User: What is the target, and where does the binder sit on it? These are my starting sequences.

Target: MRVLIYGFYALLLLTVSVKAEQAVFGDYVVHYAAIPTVAIPEEMAKKYQIMQGAHYGLLNVSVFQTAKEGADKAVFANISATMREANGKEQEILLRLVQETGISYVGVFPFREGASLTFTLMVDPNLQGTVQQITFSQSFFSD

Binder: DVQLVESGGGLVQPGGSLRLSCAASESILSIKLIAWYRQGPGEQRELVAVIFTNGQAGYADSVKGRFTISRDNAKNMVYLLMSNLRPEDTAVYYCNRGRGGPWGQGTQVTVSS

The predicted pose of the binder on its target:
């Protein structure tokens, strides 16, 4: 592990701390990622009014409907999110809509240095009344 | 359970404007989102616009720039202001909590010269 702090592996360690995943529910695909806000370029954070801080993360969720022809179509969704540390109390992450070239739901959340957070997403793709659950865990570091 | 009642539809010329109203039976502050849908003759119901409790709004590509969704928390009302209307906007319009139902009677909008 001695060479993992090397400049190349420092970039790799940053990418390992940040996961972008997807979940498929019938004709819908939910993309989600949680990243430290310090990893967001300052220009982008200002553009989307994302508060940056050493112990704040950003949750980003997008929902698509699979197309029979052409590209998948971005759709609106009813999304709620919570997080917790192990054996900790759940906290709500307030999501807001960002609609420019696509449809994204973003929320800022606090984290302790090195904490492992478990996220629970409740997603109703295309506002159909069919709620799907996604659970994932990720560790966060300010660097 | 919350009831949502649509009104304000009518006959309008192409290029005209119309404002639809969605009246809620209880405070809309307790409702995470309210959305407008429409259903044209022989078509499936489609999402047109959505508004969240914090006032943020989203629009289908077909109406973006022409339609404006808004909310009045004091009156428990959500509005859809439709501008520059086209014949293809002809439909029954519904407001809903985005839970797949129940659906109201809707309000008819007809765009014709």
């Amino acid at each position: 592990m001695r060479v993992l702090i090397y400049g190349f592996y420092a970039l790799l360690l940053l990418t390992v701390s940040v996961k972008a995943e997807q979940a498929v529910f019938g004709d819908y695909v939910v993309h989600y990622a949680a990243i430290p806000t310090v990893a967001i370029p300052e220009e982008m954070a200002k553009k989307y009014q994302i508060m940056q801080g050493a112990h704040y993360g950003l949750l980003n969720v997008s929902v698509f409907q699979t197309a029979k022809e052409g590209a998948d179509k971005a759709v609106f969704a009813n999304i709620s999110a919570t997080m917790r540390e192990a054996n900790g109390k759940e906290q709500e992450i307030l999501l807001r809509l960002v609609q420019e070239t696509g449809i994204s739901y973003v929320g800022v959340f606090p984290f302790r240095e090195g904490a492992s957070l478990t996220f629970t997403l409740m997603v109703d793709p295309n506002l159909q009344g069919t709620v799907q659950q996604i659970t994932f865990s990720q560790s966060f570091f300010s660097d | 359970d919350v009831q949502l009642v649509e009104s304000g539809g009518g006959l309008v010329q192409p290029g005209g404007s119309l404002r639809l109203s969605c009246a809620a039976s209880e405070s809309i502050l307790s409702i995470k989102l309210i959305a407008w849908y429409r259903q044209g003759p022989g078509e499936q119901r489609e999402l047109v616009a959505v508004i969240f409790t914090n006032g943020q709004a989203g629009y289908a590509d077909s109406v973006k720039g022409r339609f404006t969704i808004s909310r009045d928390n004091a009156k428990n009302m959500v509005y859809l202001l439709m501008s520059n209307l086209r014949p293809e906007d002809t439909a029954v319009y519904y407001c809903n909590r985005g839970r797949g139902g129940p659906w109201g009677q809707g309000t008819q909008v007809t765009v014709s010269s």

Expert: The target is a DUF4426 domain-containing protein from Beggiatoa. Its site combines strand residues Ala77, Asn78, Ile79, Arg96, Leu97, Gln99, Tyr105 and Asp124 with loop residues Phe76, Leu95, Glu100 and Asn126 through Gly129. The binder is a nanobody, numbered sequentially rather than by an antibody scheme. Every structure and effect described here is computed, not measured. Each variant is compared with the parent sequence, meaning the best binder so far.

User: Would ordering Phe52His/Ala57Phe give me a better binder than I have now?

Expert: No, a far worse one is predicted, with no reliable placement on the target. In the parent's CDR2, Phe52 rests against target Leu97 and Tyr105, while Ala57 grazes target Leu97 and Gln99. A more polar ring may suit that greasy patch poorly, or the added bulk at 57 may not fit.

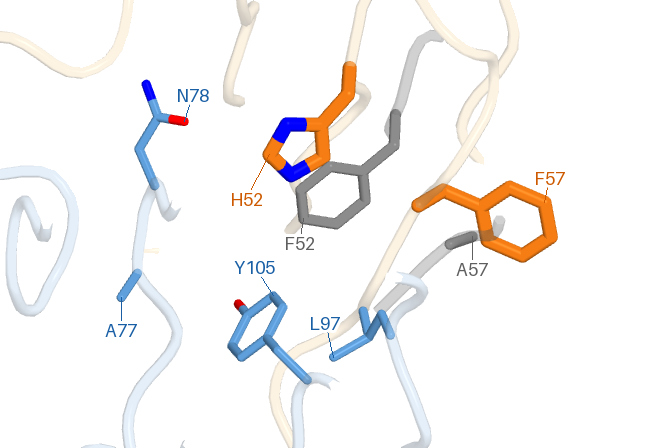
Phe52His/Ala57Phe near target Leu97 and Tyr105, with old side chains gray, new ones orange and target residues blue. Dashes in these pictures mark polar contacts in a single prediction; the text counts only contacts that most of the models share.

User: How does Lys32Tyr/Gly58Lys stack up against the parent sequence on binding?

Expert: Far behind it in the predictions, which find no dependable complex. Lys32 in CDR1 normally hydrogen-bonds to target Asn78 and the Ile79 backbone, and Gly58 in CDR2 lies beside target Phe76, Leu97 and Gln99. Lost hydrogen bonds or crowding at 58 could each be responsible.

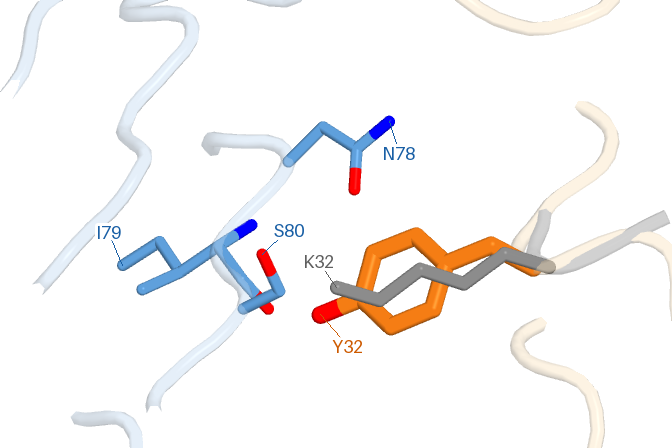
Lys32Tyr near target Asn78 and Ile79, with the variant laid onto the parent's pose.

User: Would you expect Phe52His/Arg99Pro to destabilise the complex?

Expert: Yes, it is likely to be greatly destabilised, and no clear binding mode emerges. Binder Arg99 in CDR3 only brushes the target around Leu127, but proline would restrict the backbone and remove its amide hydrogen. Since Phe52 is also replaced again, the cause is ambiguous.

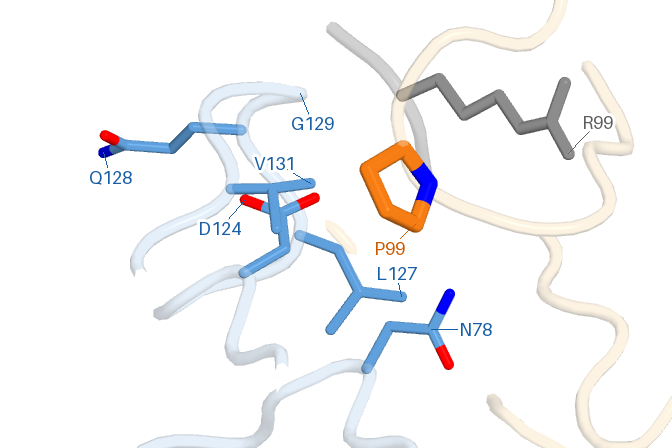
Arg99Pro near target Asp124, Leu127, Gln128 and Gly129.

User: Would Gly98Asn give me a better binder?

Expert: Yes, a far better one is predicted, and it becomes the parent sequence. Glycine at this CDR3 position hardly reaches the target, whereas asparagine packs against target Leu127 and Gly129. Next door, binder Arg99 gains hydrogen bonds to the backbones of target Asn126 and Leu127 and leans on Leu127, although binder Val50 loses touch with that leucine. A modest side chain seems to seat CDR3 along the target loop.

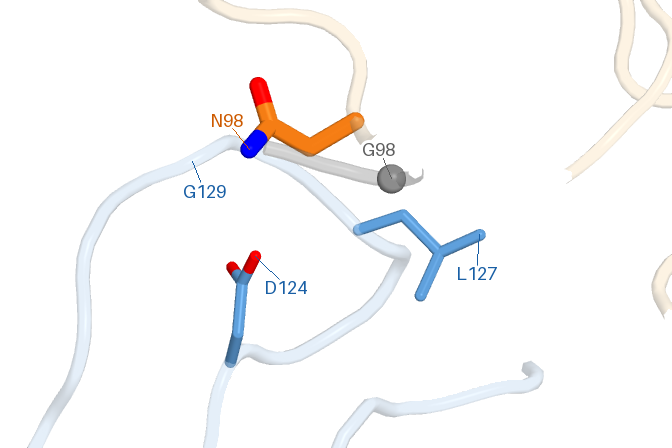
Gly98Asn near target Asp124, Leu127 and Gly129.

User: How does Gly100Asp compare with this new parent?

Expert: Roughly level in predicted binding, so it is not kept. Gly100 in CDR3 shares a backbone hydrogen bond with target Gln128, while aspartate only skims Gln128 and Gly129. That particular bond appears dispensable.

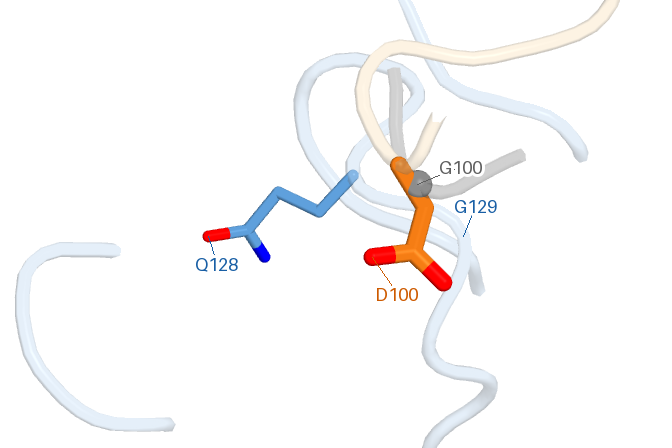
Gly100Asp near target Gln128 and Gly129.

User: Would Lys32Ala/Phe52Leu/Asn98Thr destabilise the complex?

Expert: Yes, the modelled complex is less stable. Ala32 lacks lysine's hydrogen bond to the target Ile79 backbone, Leu52 keeps target Leu97 but misses Tyr105, and Thr98 keeps target Gly129 but misses Leu127. Contact thins in every CDR, so no single mutation can be blamed.

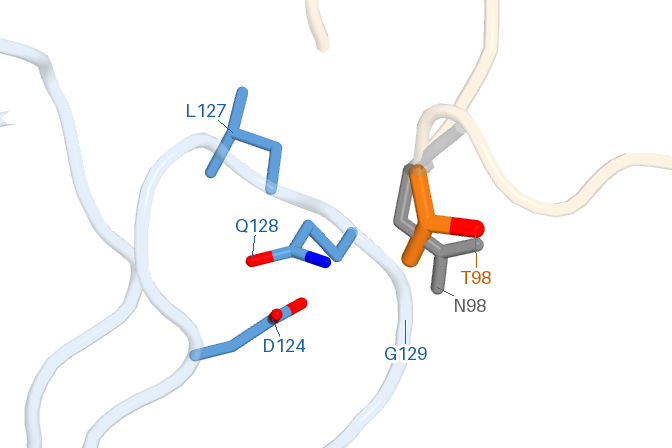
Asn98Thr near target Leu127 and Gly129.

User: Would ordering Lys32Tyr/Phe52Tyr/Asn98Gly improve on what I have?

Expert: No, it is expected to bind far worse. Tyr52 keeps the ring's packing and adds hydrogen bonds to target Tyr105 and the Ala77 backbone. However, Tyr32 loses the bond to target Ile79, Gly98 gives up asparagine's packing, and binder Arg99 loses much of its hold on target Asn126 through Gln128. Undoing Gly98Asn probably explains much of the drop, given its effect alone.

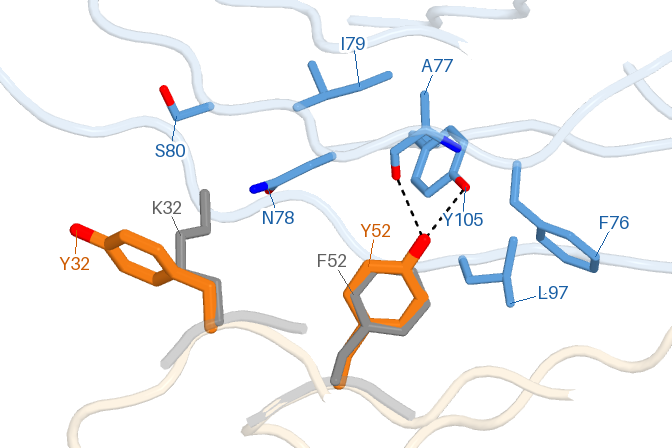
Lys32Tyr/Phe52Tyr near target Ala77, Asn78, Ile79, Leu97 and Tyr105.

User: Where does Val50Gly stand against the parent sequence?

Expert: Far behind in predicted binding, with no trustworthy docked arrangement. Val50 in CDR2 sits against target Phe76. Glycine probably leaves a hollow beside that ring and may also loosen the binder's strand.

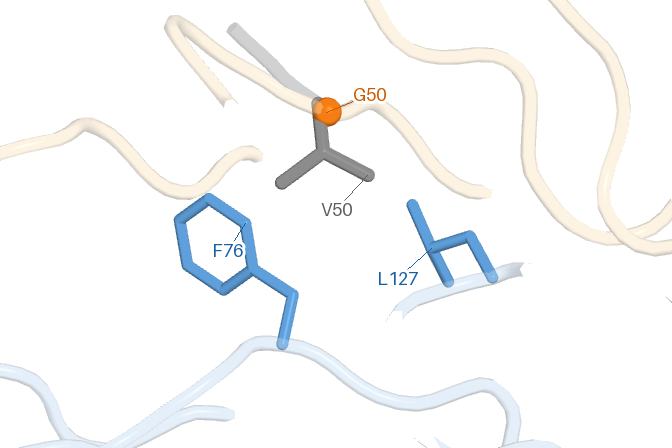
Val50Gly near target Phe76 and Leu127.

User: Do you expect Asn98Tyr to make the complex less stable?

Expert: Yes, it is predicted to be much less stable. Tyrosine still meets target Gly129 but not Leu127. Binder Arg99 also stops packing against target Leu127 and Gln128, and binder Phe52 parts from target Tyr105. The ring may be too large for CDR3 to lie close.

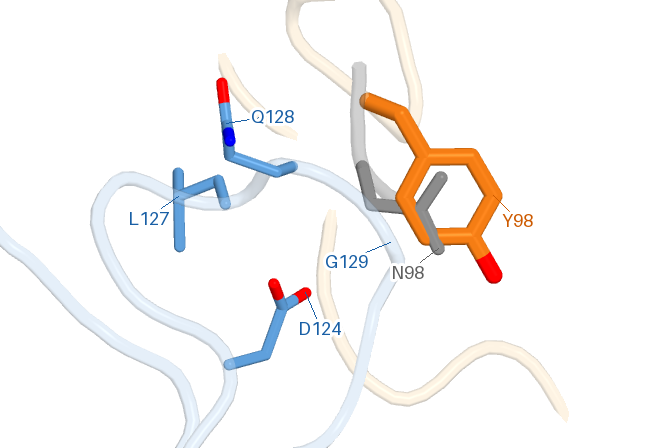
Asn98Tyr near target Leu127, Gln128 and Gly129.

User: Would I get a better binder with Gly58Asn?

Expert: No, the prediction is far worse, and the binder's position becomes uncertain. Gly58 makes only glancing contact with target Phe76, Leu97 and Gln99, so lost contacts hardly explain this. There may be no room for a side chain, or the backbone may need a shape that glycine allows.

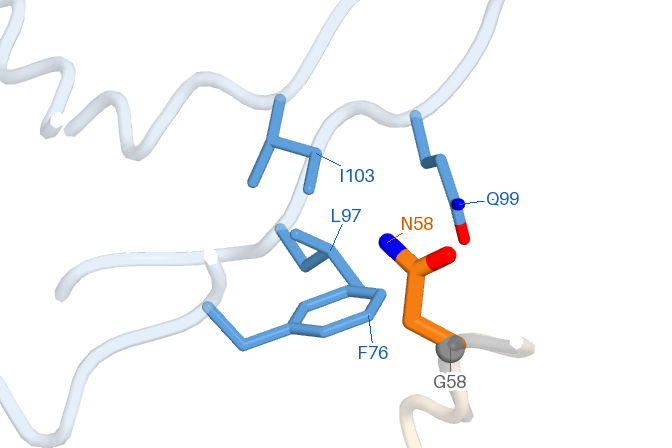
Gly58Asn near target Phe76, Leu97 and Gln99, with the variant laid onto the parent's pose.

User: How does Leu33Gly/Gly58Ser measure up on binding?

Expert: It is predicted to fall far behind, without a well-defined complex. Glycine removes the CDR1 side chain that lies against target Asn78 and Leu127, while serine alters the apparently sensitive position 58. Either could do the damage.

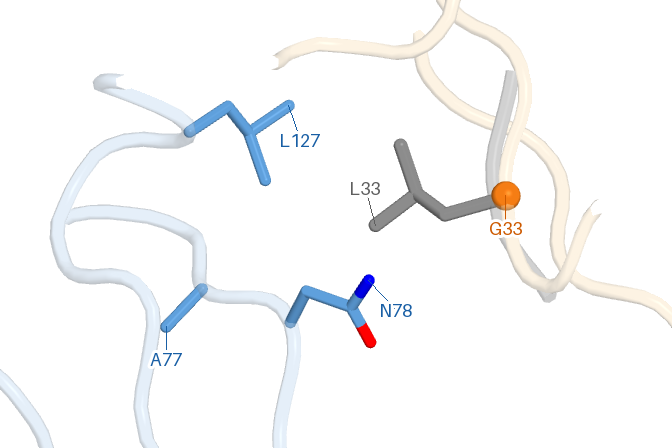
Leu33Gly near target Asn78 and Leu127, with the variant laid onto the parent's pose.

User: Is Arg99Asn likely to destabilise the complex?

Expert: Yes, severely, according to the predictions. Asparagine keeps the backbone hydrogen bond with target Leu127, but loses arginine's bond to the Asn126 backbone and its packing along Asn126 through Gln128. Binder Lys32 gains contact with target Asn78, yet binder Leu47 and Asn98 leave target Leu127, and binder Phe52 leaves target Tyr105. Arginine's reach seems to steady the wider interface.

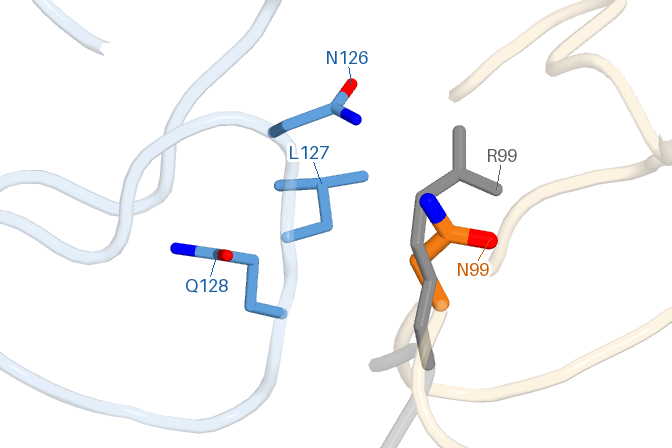
Arg99Asn near target Asn126, Leu127 and Gln128.

User: Would ordering Leu33Ala/Gly100Asn get me a better binder?

Expert: Yes, it is predicted to bind better and becomes the parent sequence. Ala33 keeps target Leu127 but releases Asn78, and Asn100 hydrogen-bonds to the target Gln128 backbone in place of glycine's backbone pairing. Binder Lys32 loses its bond to target Ile79, and binder Leu47 and Asn98 lose packing with target Leu127. These changes are mostly losses and do not explain the gain, nor can either mutation claim it alone.

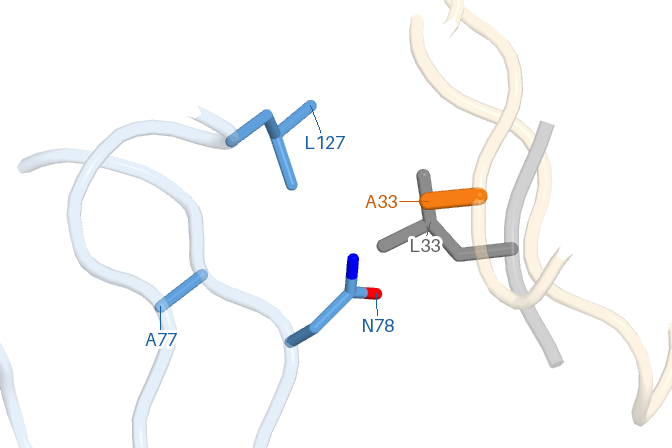
Leu33Ala near target Ala77, Asn78 and Leu127.

User: How does Gly58Glu/Tyr59Arg fare against that parent?

Expert: Its predicted binding is far behind, with no convincing fit to the target. The backbone of binder Tyr59 normally hydrogen-bonds to target Gln99. Long, charged side chains may disturb this close approach, consistent with the other replacements of Gly58.

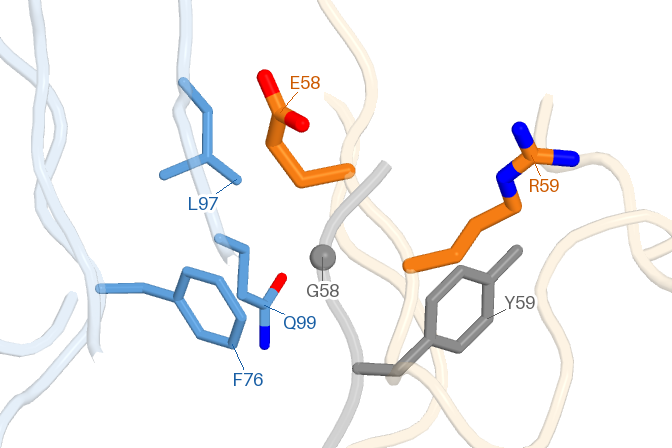
Gly58Glu/Tyr59Arg near target Phe76, Leu97 and Gln99.

User: Would you expect Gln56Ser/Gly58Ser/Arg97His to weaken the complex?

Expert: Yes, a large loss of stability is expected, and the bound geometry is unresolved. In the parent, Gln56 in CDR2 lies against target Arg96 and Leu97 and bonds to the latter's backbone, while Arg97 in CDR3 just grazes target Leu127. Losing Gly58 is a plausible cause, though it is not isolated here.

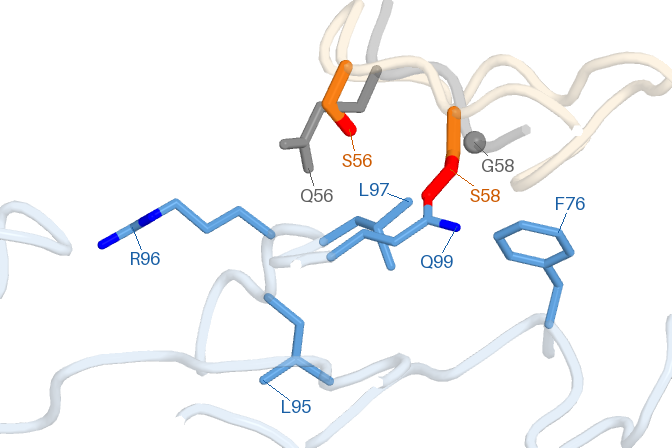
Gln56Ser/Gly58Ser near target Phe76, Arg96, Leu97 and Gln99.

User: Would Lys32Tyr/Ala33Ile/Ile34Met be a better binder to order?

Expert: No, this CDR1 variant is predicted to be worse. Tyr32 loses lysine's contact with target Asn78, and position 34 has no lasting target contact either way. Ile33 reaches target Asn78 as well as Leu127, and binder Asn98 picks up target Gly129, but the extra packing apparently does not compensate.

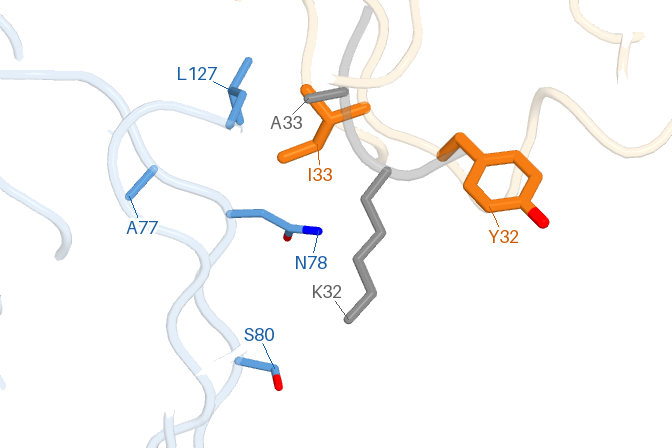
Lys32Tyr/Ala33Ile near target Asn78 and Leu127.

User: How does Lys32Asn/Phe52Met/Gln56Ser stack up against the parent sequence?

Expert: Ahead of it in predicted binding, so it is carried forward. Where Lys32 only rests against target Asn78, Asn32 hydrogen-bonds to it and to the Ile79 backbone. Flexible Met52 covers target Leu97 and Tyr105, whereas this parent's Phe52 covers only Tyr105, and Ser56 preserves glutamine's contacts. Binder Asn54 gains a bond to the target Leu95 backbone, binder Lys64 meets target Gln99, and binder Ala33 shifts from target Leu127 to Asn78. The credit belongs to the combination.

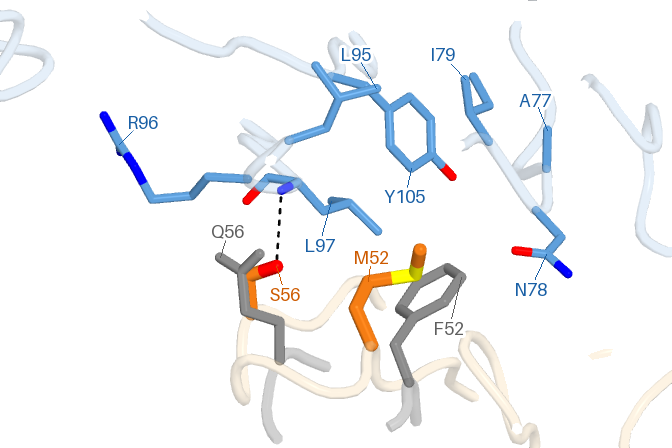
Phe52Met/Gln56Ser near target Leu95, Arg96, Leu97 and Tyr105.

User: Which design comes out best overall?

Expert: That last variant, which is predicted to bind far better than the starting nanobody. It carries Lys32Asn/Leu33Ala/Phe52Met/Gln56Ser/Gly98Asn/Gly100Asn.

Final sequence: DVQLVESGGGLVQPGGSLRLSCAASESILSINAIAWYRQGPGEQRELVAVIMTNGSAGYADSVKGRFTISRDNAKNMVYLLMSNLRPEDTAVYYCNRNRNGPWGQGTQVTVSS

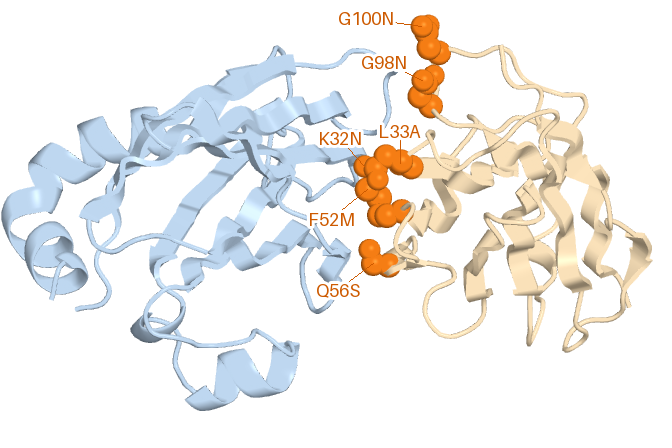
The whole final complex, with the target pale blue, the binder pale orange and side chains that differ from the start as orange spheres.

User: So what does this target want from a binder?

Expert: The predictions most clearly favor a CDR3 fitted along target Asn126 through Gly129, with a compact asparagine at binder position 98 and a long, hydrogen-bonding arginine at 99. They also favor hydrophobic cover: binder Leu47 and Val50 over target Phe76 and Leu127, and a side chain such as methionine at 52 spanning target Leu97 and Tyr105.

Around these patches, the favored design uses short polar residues at 32, 54 and 56 to bond to the target backbone, with alanine at 33 and asparagine at 100, though none of these choices is tested alone. The predictions argue against stripping Val50, shortening Arg99, or placing glycine or a bulky ring at 98. Tyrosine at 32 and histidine at 52 appear only in losing combinations. Finally, they favor keeping binder Gly58, since every variant that replaces it fares far worse.